Fitting a minibinder to a bacterial superoxide dismutase

This site on a bacterial superoxide dismutase poses a problem of mixed chemistry. Its aromatic side chains (phenylalanine, tyrosine and tryptophan) lie among amides, charged groups and exposed loop backbone. A binder has to cover the oily surfaces while finding partners for the polar groups it shields from water.

The target sequence is MKHELMKLPYAIDALAPCMSQETLEFHHGKHHQTYVNNLNNLIPGTEFENLSLEDIVKKSSGGIFNNAAQVFNHDFFFSGLTPNQGAIPASVEAALTKAFGSVEKFKEEFTAKAIGQFGSGWAWLVKDASGDLKIVTTSNAGCPITEGLTPVLTCDVWEHAYYIDVRNARPKFLENFWQLVNWDFVAKNLG

The starting binder, 87 residues long, is QTYIIDLEGKSAVEEYEAFEDFFDEYFEELKNEDDEYEDITQEDVNQIMSIVHQKSSRPEDEDEEVIKEDGLEEAISEYFQWLKENQ

A model of the two together, with the target as the first chain:
């Protein structure tokens, strides 16, 4: 019923210097928290009051959708980062190679999509109903689960995600992002 | 018209919040003065702010950001044209 701000799976300063403590305090502590608060303020007395977050995202519109989708997207984003990036699991490497030609080609295509997203939004690695991997972008709070797609990895390219660390340099943000990806999380989402 | 946003002595968080405050105030006035923008949302405002910043070449250590109104008008026009074309 009442939605909660996720706990970060790492210390507030653990992603530095790629993503500063200041950025996490602002992005998670203020922006993500605000979306949670707004969602909880909007859903009492509606058909969404007792729905899961995913069901709200799939079924709602307007302000409820915008806040629920941003809660979901930020939950997914922060869960996909780690201070202790290990080697890419063989299963992830095989899947990305099959879909994109190589891990390096995947990173290049994902980065180009993220940088090229007009204005603020999200870049996603998704799996479709056929099990095929593709890269999509969404504007604003847009979320691929509304299209029946399974999220595998996301990058937040809202300006609030990167301004503190790199100002307007989204390309630099993506360089740092690749050093933080939790490839075990990606492996779990691939199935 | 030219707007100057004072960044002197501000942390990066304070800079970002100063931009949010400027854009929020600008669009509140625009919504009240022009029926065309009556339905502009907070997400629209934040998108236009991002577009203006994506075009900026301000060095990181500059003590002020200069925003020209015709640059704002261009960003607004680009954004709504893009929405119309891309849904």
């Amino acid at each position: 019923m009442k939605h909660e701000l996720m706990k970060l799976p790492y210390a507030i300063d653990a992603l530095a210097p790629c993503m500063s403590q200041e950025t996490l305090e602002f992005h998670h502590g203020k922006h993500h928290q605000t979306y949670v608060n707004n969602l909880n303020n909007l859903i009492p007395g509606t058909e969404f009051e007792n729905l899961s977050l995913e069901d709200i995202v799939k079924k709602s519109s307007g302000g409820i959708f915008n806040n629920a989708a941003q809660v979901f997207n930020h939950d997914f984003f922060f869960s996909g980062l780690t201070p202790n990036q290990g080697a890419i699991p063989a299963s992830v490497e095989a899947a990305l190679t099959k879909a994109f030609g190589s891990v390096e080609k995947f990173k290049e295509e994902f980065t180009a999509k993220a940088i090229g997203q007009f204005g603020s939004g999200w870049a996603w690695l998704v799996k479709d109903a056929s099990g095929d991997l593709k890269i999509v972008t969404t504007s604003n709070a847009g979320c691929p689960i509304t299209e029946g797609l399974t999220p595998v990895l996301t990058c937040d390219v809202w300006e609030h995600a990167y301004y503190i660390d790199v100002r307007n340099a989204r390309p630099k943000f993506l360089e740092n992002f690749w050093q933080l990806v939790n490839w075990d999380f990606v492996a779990k989402n691939l199935g | 018209q030219t707007y100057i946003i004072d960044l002197e002595g501000k942390s990066a968080v304070e800079e970002y919040e100063a931009f949010e405050d400027f854009f929020d105030e600008y669009f509140e006035e625009l919504k009240n003065e022009d029926d065309e923008y009556e339905d502009i949302t907070q997400e629209d405002v934040n998108q236009i702010m991002s577009i203006v910043h994506q075009k900026s070449s301000r060095p990181e250590d500059e003590d002020e950001e200069v925003i020209k109104e015709d640059g704002l008008e261009e960003a607004i026009s680009e954004y709504f044209q893009w929405l119309k074309e891309n849904q």

All structures and binding effects here are inferred by computation, and none has been observed experimentally. Mutations are always in the binder, and each candidate is built on and compared with the current lead, initially the starting design.

With A12->L/E43->R in place, the target is predicted to be engaged far worse than by the current lead. Originally, A12 in binder helix 1 rests against target I164, and E43 in helix 2 against target W158. The candidate has no reliable modelled placement. Either larger side chain could crowd the interface, and the charge reversal may also matter.

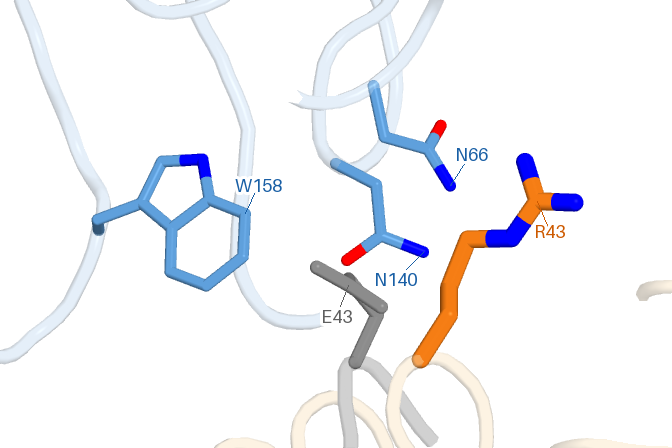
E43->R near target N66, N140 and W158, with the old side chain gray, the new one orange and target residues blue. Throughout, dashed lines are the polar contacts of just the one model drawn; the text follows the consensus of the predictions, so the two can differ.

The E17->L/E43->D candidate is a better predicted binder than the current lead. In helix 1, leucine gives up a salt bridge to target K30 but still touches target F26. Aspartate keeps the contact with target W158 and adds hydrogen bonds to target Y35, N66 and Q70. The shorter acid plausibly holds its carboxylate where these donors converge, though the mutations are not tested separately. Both are carried forward.

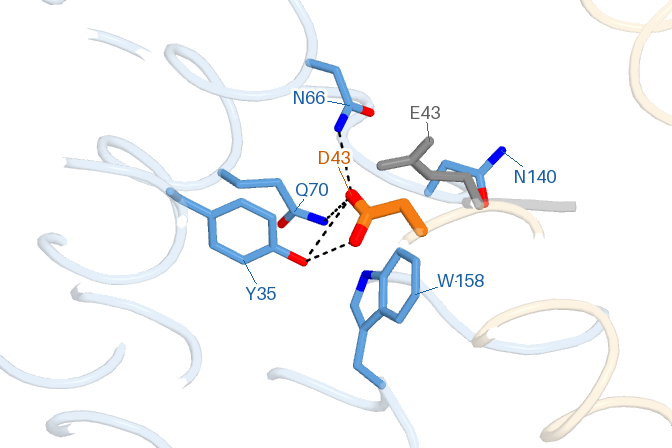
E43->D with target Y35, N66, Q70, N140 and W158.

If the binder takes on E15->F/Q47->E, its engagement is expected to be severely impaired. Binder E15, in helix 1, hydrogen-bonds to target Y163 and pairs with target R167, while Q47, in helix 2, bonds to target N140 and the S120 backbone. No dependable complex emerges. Phenylalanine cannot replace an acid's polar bonds, and glutamate lacks the amide's hydrogen donor, so either could be responsible.

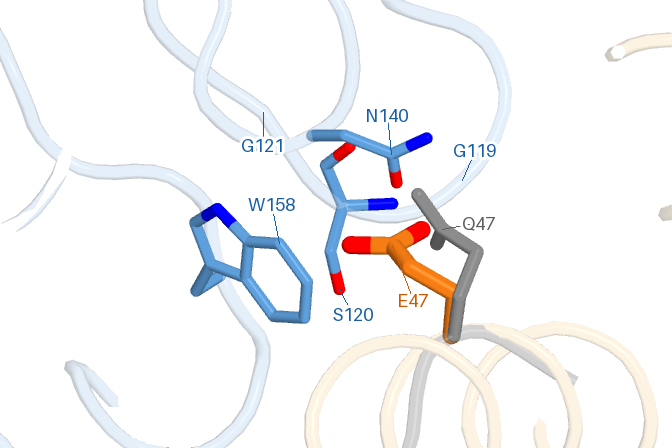
Q47->E laid onto the earlier design's pose, near target G119, S120, N140 and W158.

With S50->T, predicted engagement is about as good as the current lead's. This helix 2 hydroxyl still bonds to target S120, the side chain still meets target E159, and the added methyl comes with a contact to target G119. Elsewhere, gains in helix 1 may be offset by losses such as the bond from binder D43 to target Q70. Serine stays.

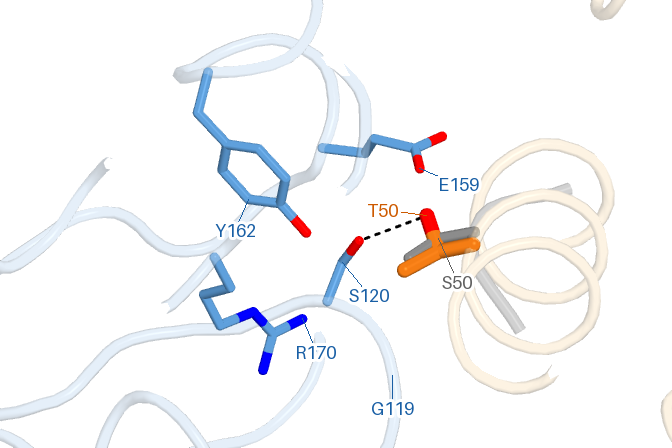
S50->T with target G119, S120 and E159.

The S56->F/E78->P candidate is a far worse predicted binder. Loop residue S56 only grazes target N168, as E78 in helix 3 does target F118, yet the mutant cannot be placed with confidence. Such faint contacts explain little. Proline may disrupt the helix, or phenylalanine may not suit the loop.

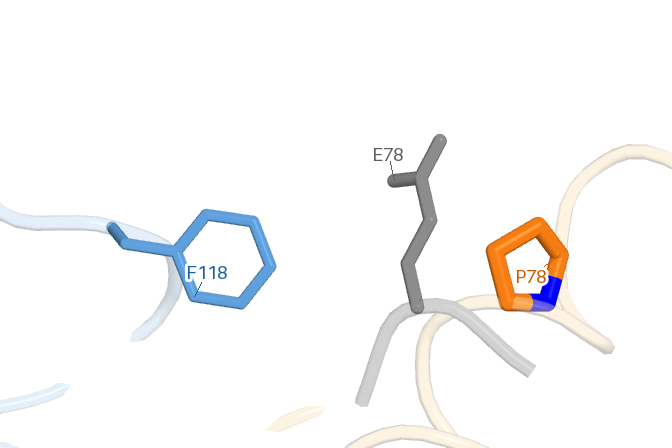
E78->P laid onto the earlier design's pose, beside target F118.

If the binder takes on E15->Q/D43->E, engagement will likely be impaired. Glutamine keeps the hydrogen bond to target Y163 but loses the salt bridge to target R167. Glutamate retains target N66 and W158 but lets go of Y35 and Q70. Both lost charge at 15 and excess length at 43 are plausible costs.

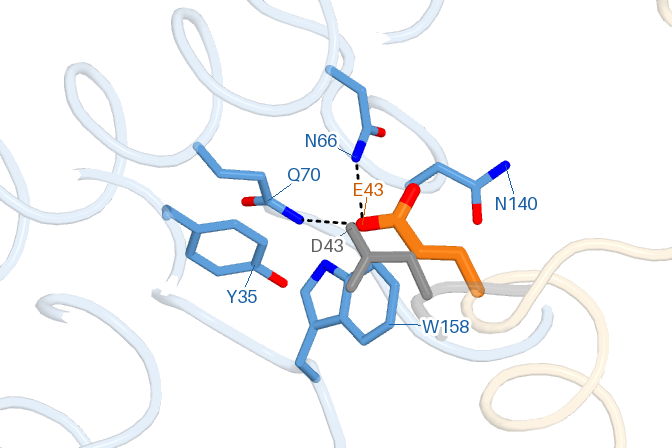
D43->E with target Y35, N66, Q70 and W158.

With S50->R in place, the target is predicted to be engaged far worse. Serine's bond to target S120 and contact with E159 give way to a complex with no trustworthy arrangement. Since threonine is tolerated, the likely problem is a long cation in a small space, even with the target's acidic E159 nearby.

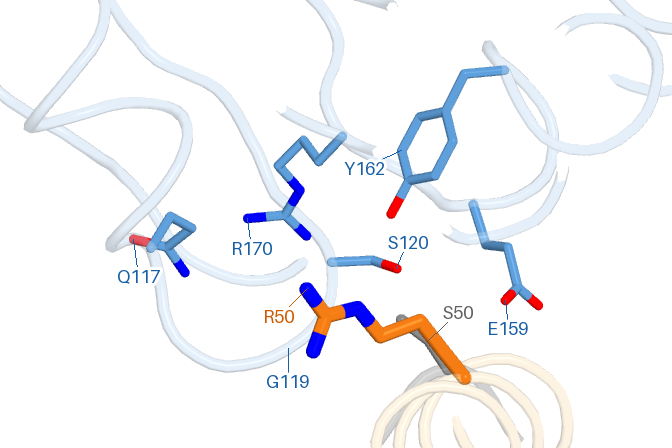
S50->R with target G119, S120, E159 and R170.

The E20->D/D43->S candidate is a much poorer predicted binder. In the current lead, E20 of helix 1 forms a salt bridge with target K30, and D43 bonds to target Y35, N66 and Q70. The mutant finds no convincing placement. A shorter acid may fall short of the lysine, and a lone hydroxyl is unlikely to do a carboxylate's work.

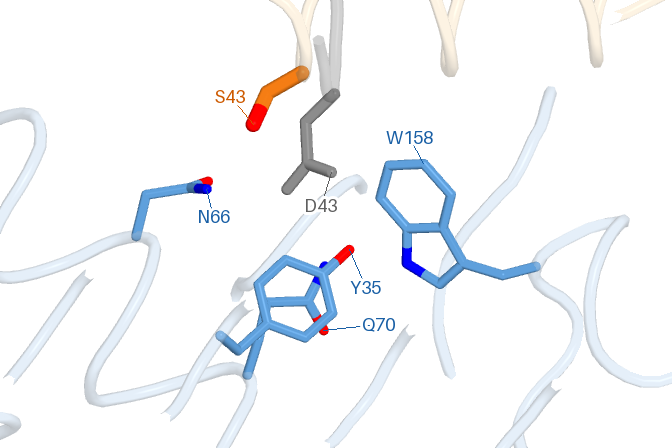
D43->S laid onto the earlier design's pose, near target Y35, N66, Q70 and W158.

If the binder takes on Y16->L/S56->N, engagement is expected to fall sharply. Binder Y16, in helix 1, spans target F26, E159, H160 and Y163, whereas leucine reaches only Y163. Asparagine loses the faint touch on target N168, and binder D43 loses its bonds to target N66 and Q70. Removing the broad ring seems the likelier cause, although it is not isolated.

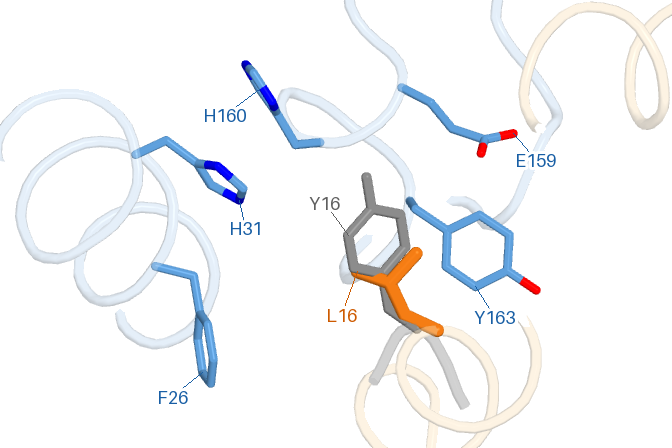
Y16->L with target F26, E159, H160 and Y163.

With A12->I/E20->A, predicted engagement is far worse than the current lead's. Alanine at 12 lies against target I164, and E20 pairs with target K30. Once they are replaced, the binder's position is uncertain. Both leucine and isoleucine at 12 accompany large setbacks, which suggests limited room, but here the missing acid could also be responsible.

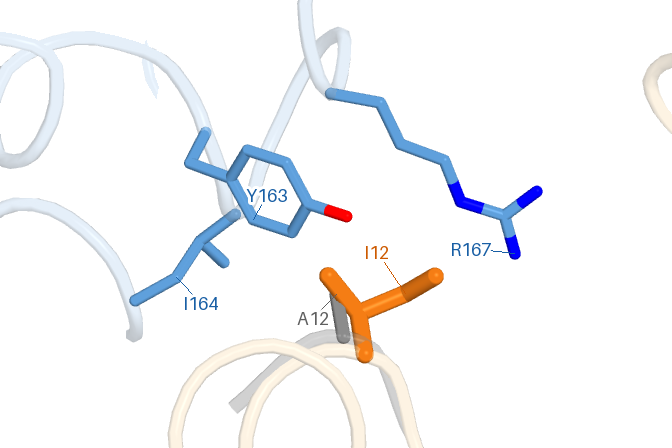
A12->I with target Y163, I164 and R167.

The V13->L candidate is a better predicted binder. Valine in helix 1 touches target E22 and I164, and leucine keeps these while extending to target F26. Its extra reach probably fills the nonpolar space more completely. Nearby, binder A12 gains contact with target R167, and binder E15 settles against target Y163. This candidate becomes the current lead.

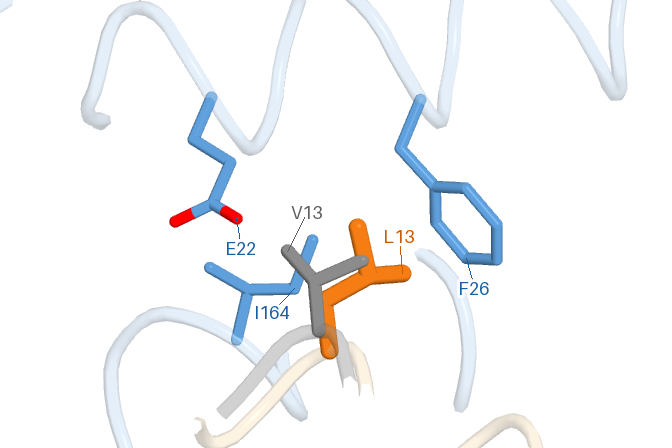
V13->L with target E22, F26 and I164.

If the binder takes on Q54->K, engagement will likely be impaired. Glutamine in helix 2 lies against target G119 and hydrogen-bonds to its backbone. Lysine loses both interactions and brings a positive charge close to target R170, while binder R58 loses its bond to target Y163. A neutral amide appears to suit exposed backbone beside an arginine better than a cation does.

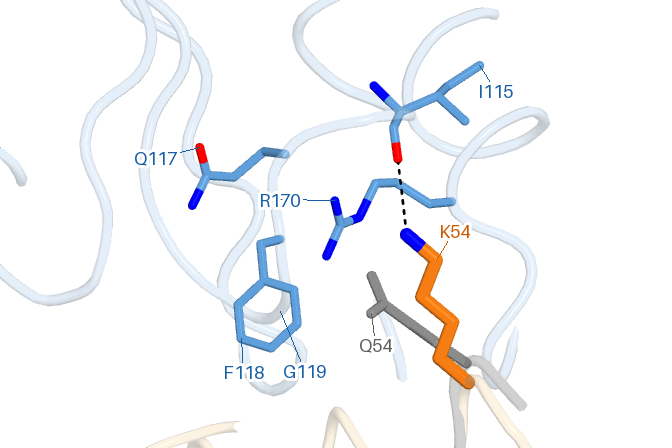
Q54->K with target Q117, G119 and R170.

With M49->N in place, the target is predicted to be engaged far worse. Either side chain at this helix 2 position only brushes target E159, so direct contacts do not explain the drop. Elsewhere, binder D43 loses its bond to target N66, and binder Q47 shifts its packing from target G119 to N140. Asparagine is a poor helix former and may unsettle this segment.

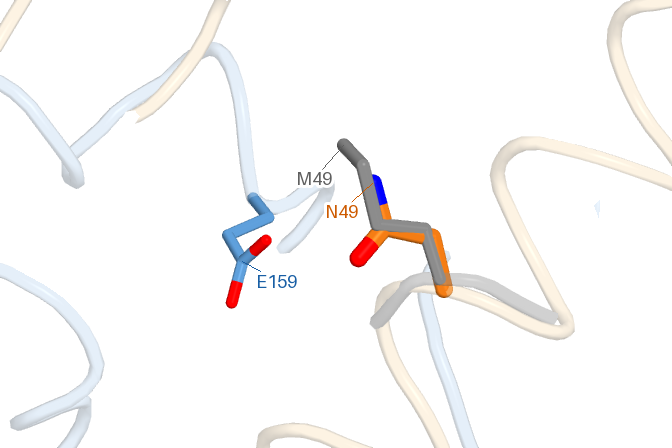
M49->N beside target E159.

The L17->W/E78->D candidate is a worse predicted binder. Tryptophan, like leucine, merely skims target F26 and K30, so its bulk adds no evident contact. Aspartate largely withdraws from target F118, which glutamate lies against in the current lead. That lost reach may contribute.

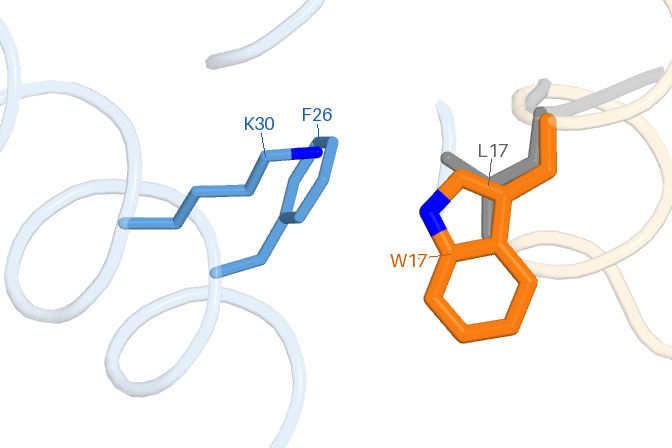
L17->W with target F26 and K30.

If the binder takes on Y16->W/D43->F, engagement is expected to be greatly impaired. Of tyrosine's target partners, tryptophan keeps Y163 and loses F26, E159 and H160, so an aromatic ring alone seems insufficient. Phenylalanine forms no lasting contact, abandoning aspartate's hydrogen bonds to target Y35, N66 and Q70. Either loss could account for the result.

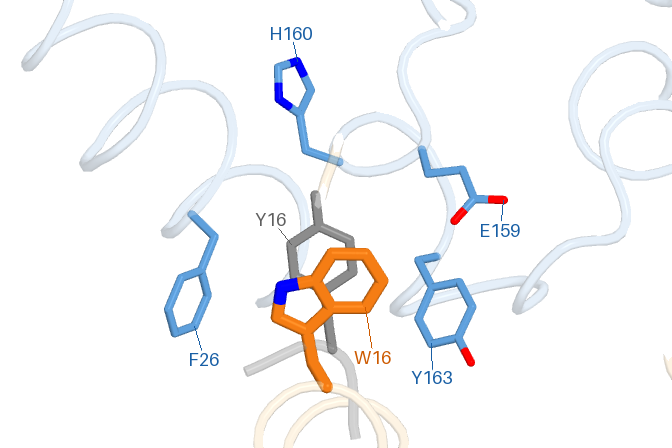
Y16->W with target F26, E159, H160 and Y163.

With A12->G/F19->I, the target is predicted to be engaged better than by the current lead. Alanine's contacts with target I164 and R167 fade to a light touch, and isoleucine in helix 1 takes over phenylalanine's place against target Y163. Binder E15 now also lies against target R167, and binder S50 gains a bond to the target's S120 backbone. Smaller side chains may let the binder seat more snugly, though neither mutation can be credited alone. Both are kept.

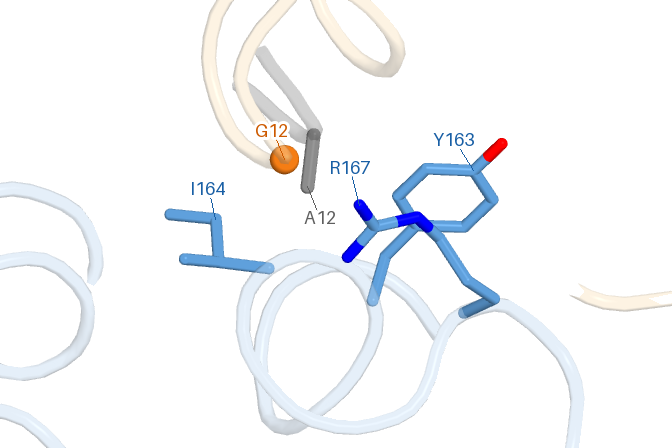
A12->G with target Y163, I164 and R167.

This last candidate is the best overall. It carries A12->G/V13->L/E17->L/F19->I/E43->D, has a confidently modelled interface, and is predicted to bind far better than the starting design.

Its sequence is QTYIIDLEGKSGLEEYLAIEDFFDEYFEELKNEDDEYEDITQDDVNQIMSIVHQKSSRPEDEDEEVIKEDGLEEAISEYFQWLKENQ

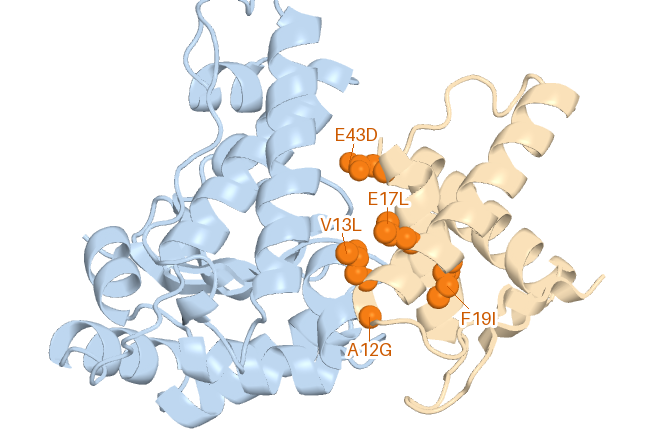
The final complex, with the target pale blue, the binder pale orange and side chains that differ from the start as orange spheres.

In binder helix 1, the predictions favor closely fitted side chains over the target's F26, Y163 and I164: leucine at 13, tyrosine at 16, moderate hydrophobes at 17 and 19, and a very small residue at 12. An acid at 15 pairs with target R167.

In binder helix 2, they favor precise polar groups. Aspartate at 43 serves target Y35 and N66, glutamines at 47 and 54 bond to the target's loop backbone, and a small hydroxyl at 50 meets target S120. Binder H53, never varied, bonds to target E159 and N168.

The clearest things to avoid, each tested alone, are arginine at 50, lysine at 54 and asparagine at 49, where methionine matters despite little target contact. Paired mutations also caution against bulk at 12, proline in helix 3, and replacing binder E15, Y16, E20, D43 or Q47.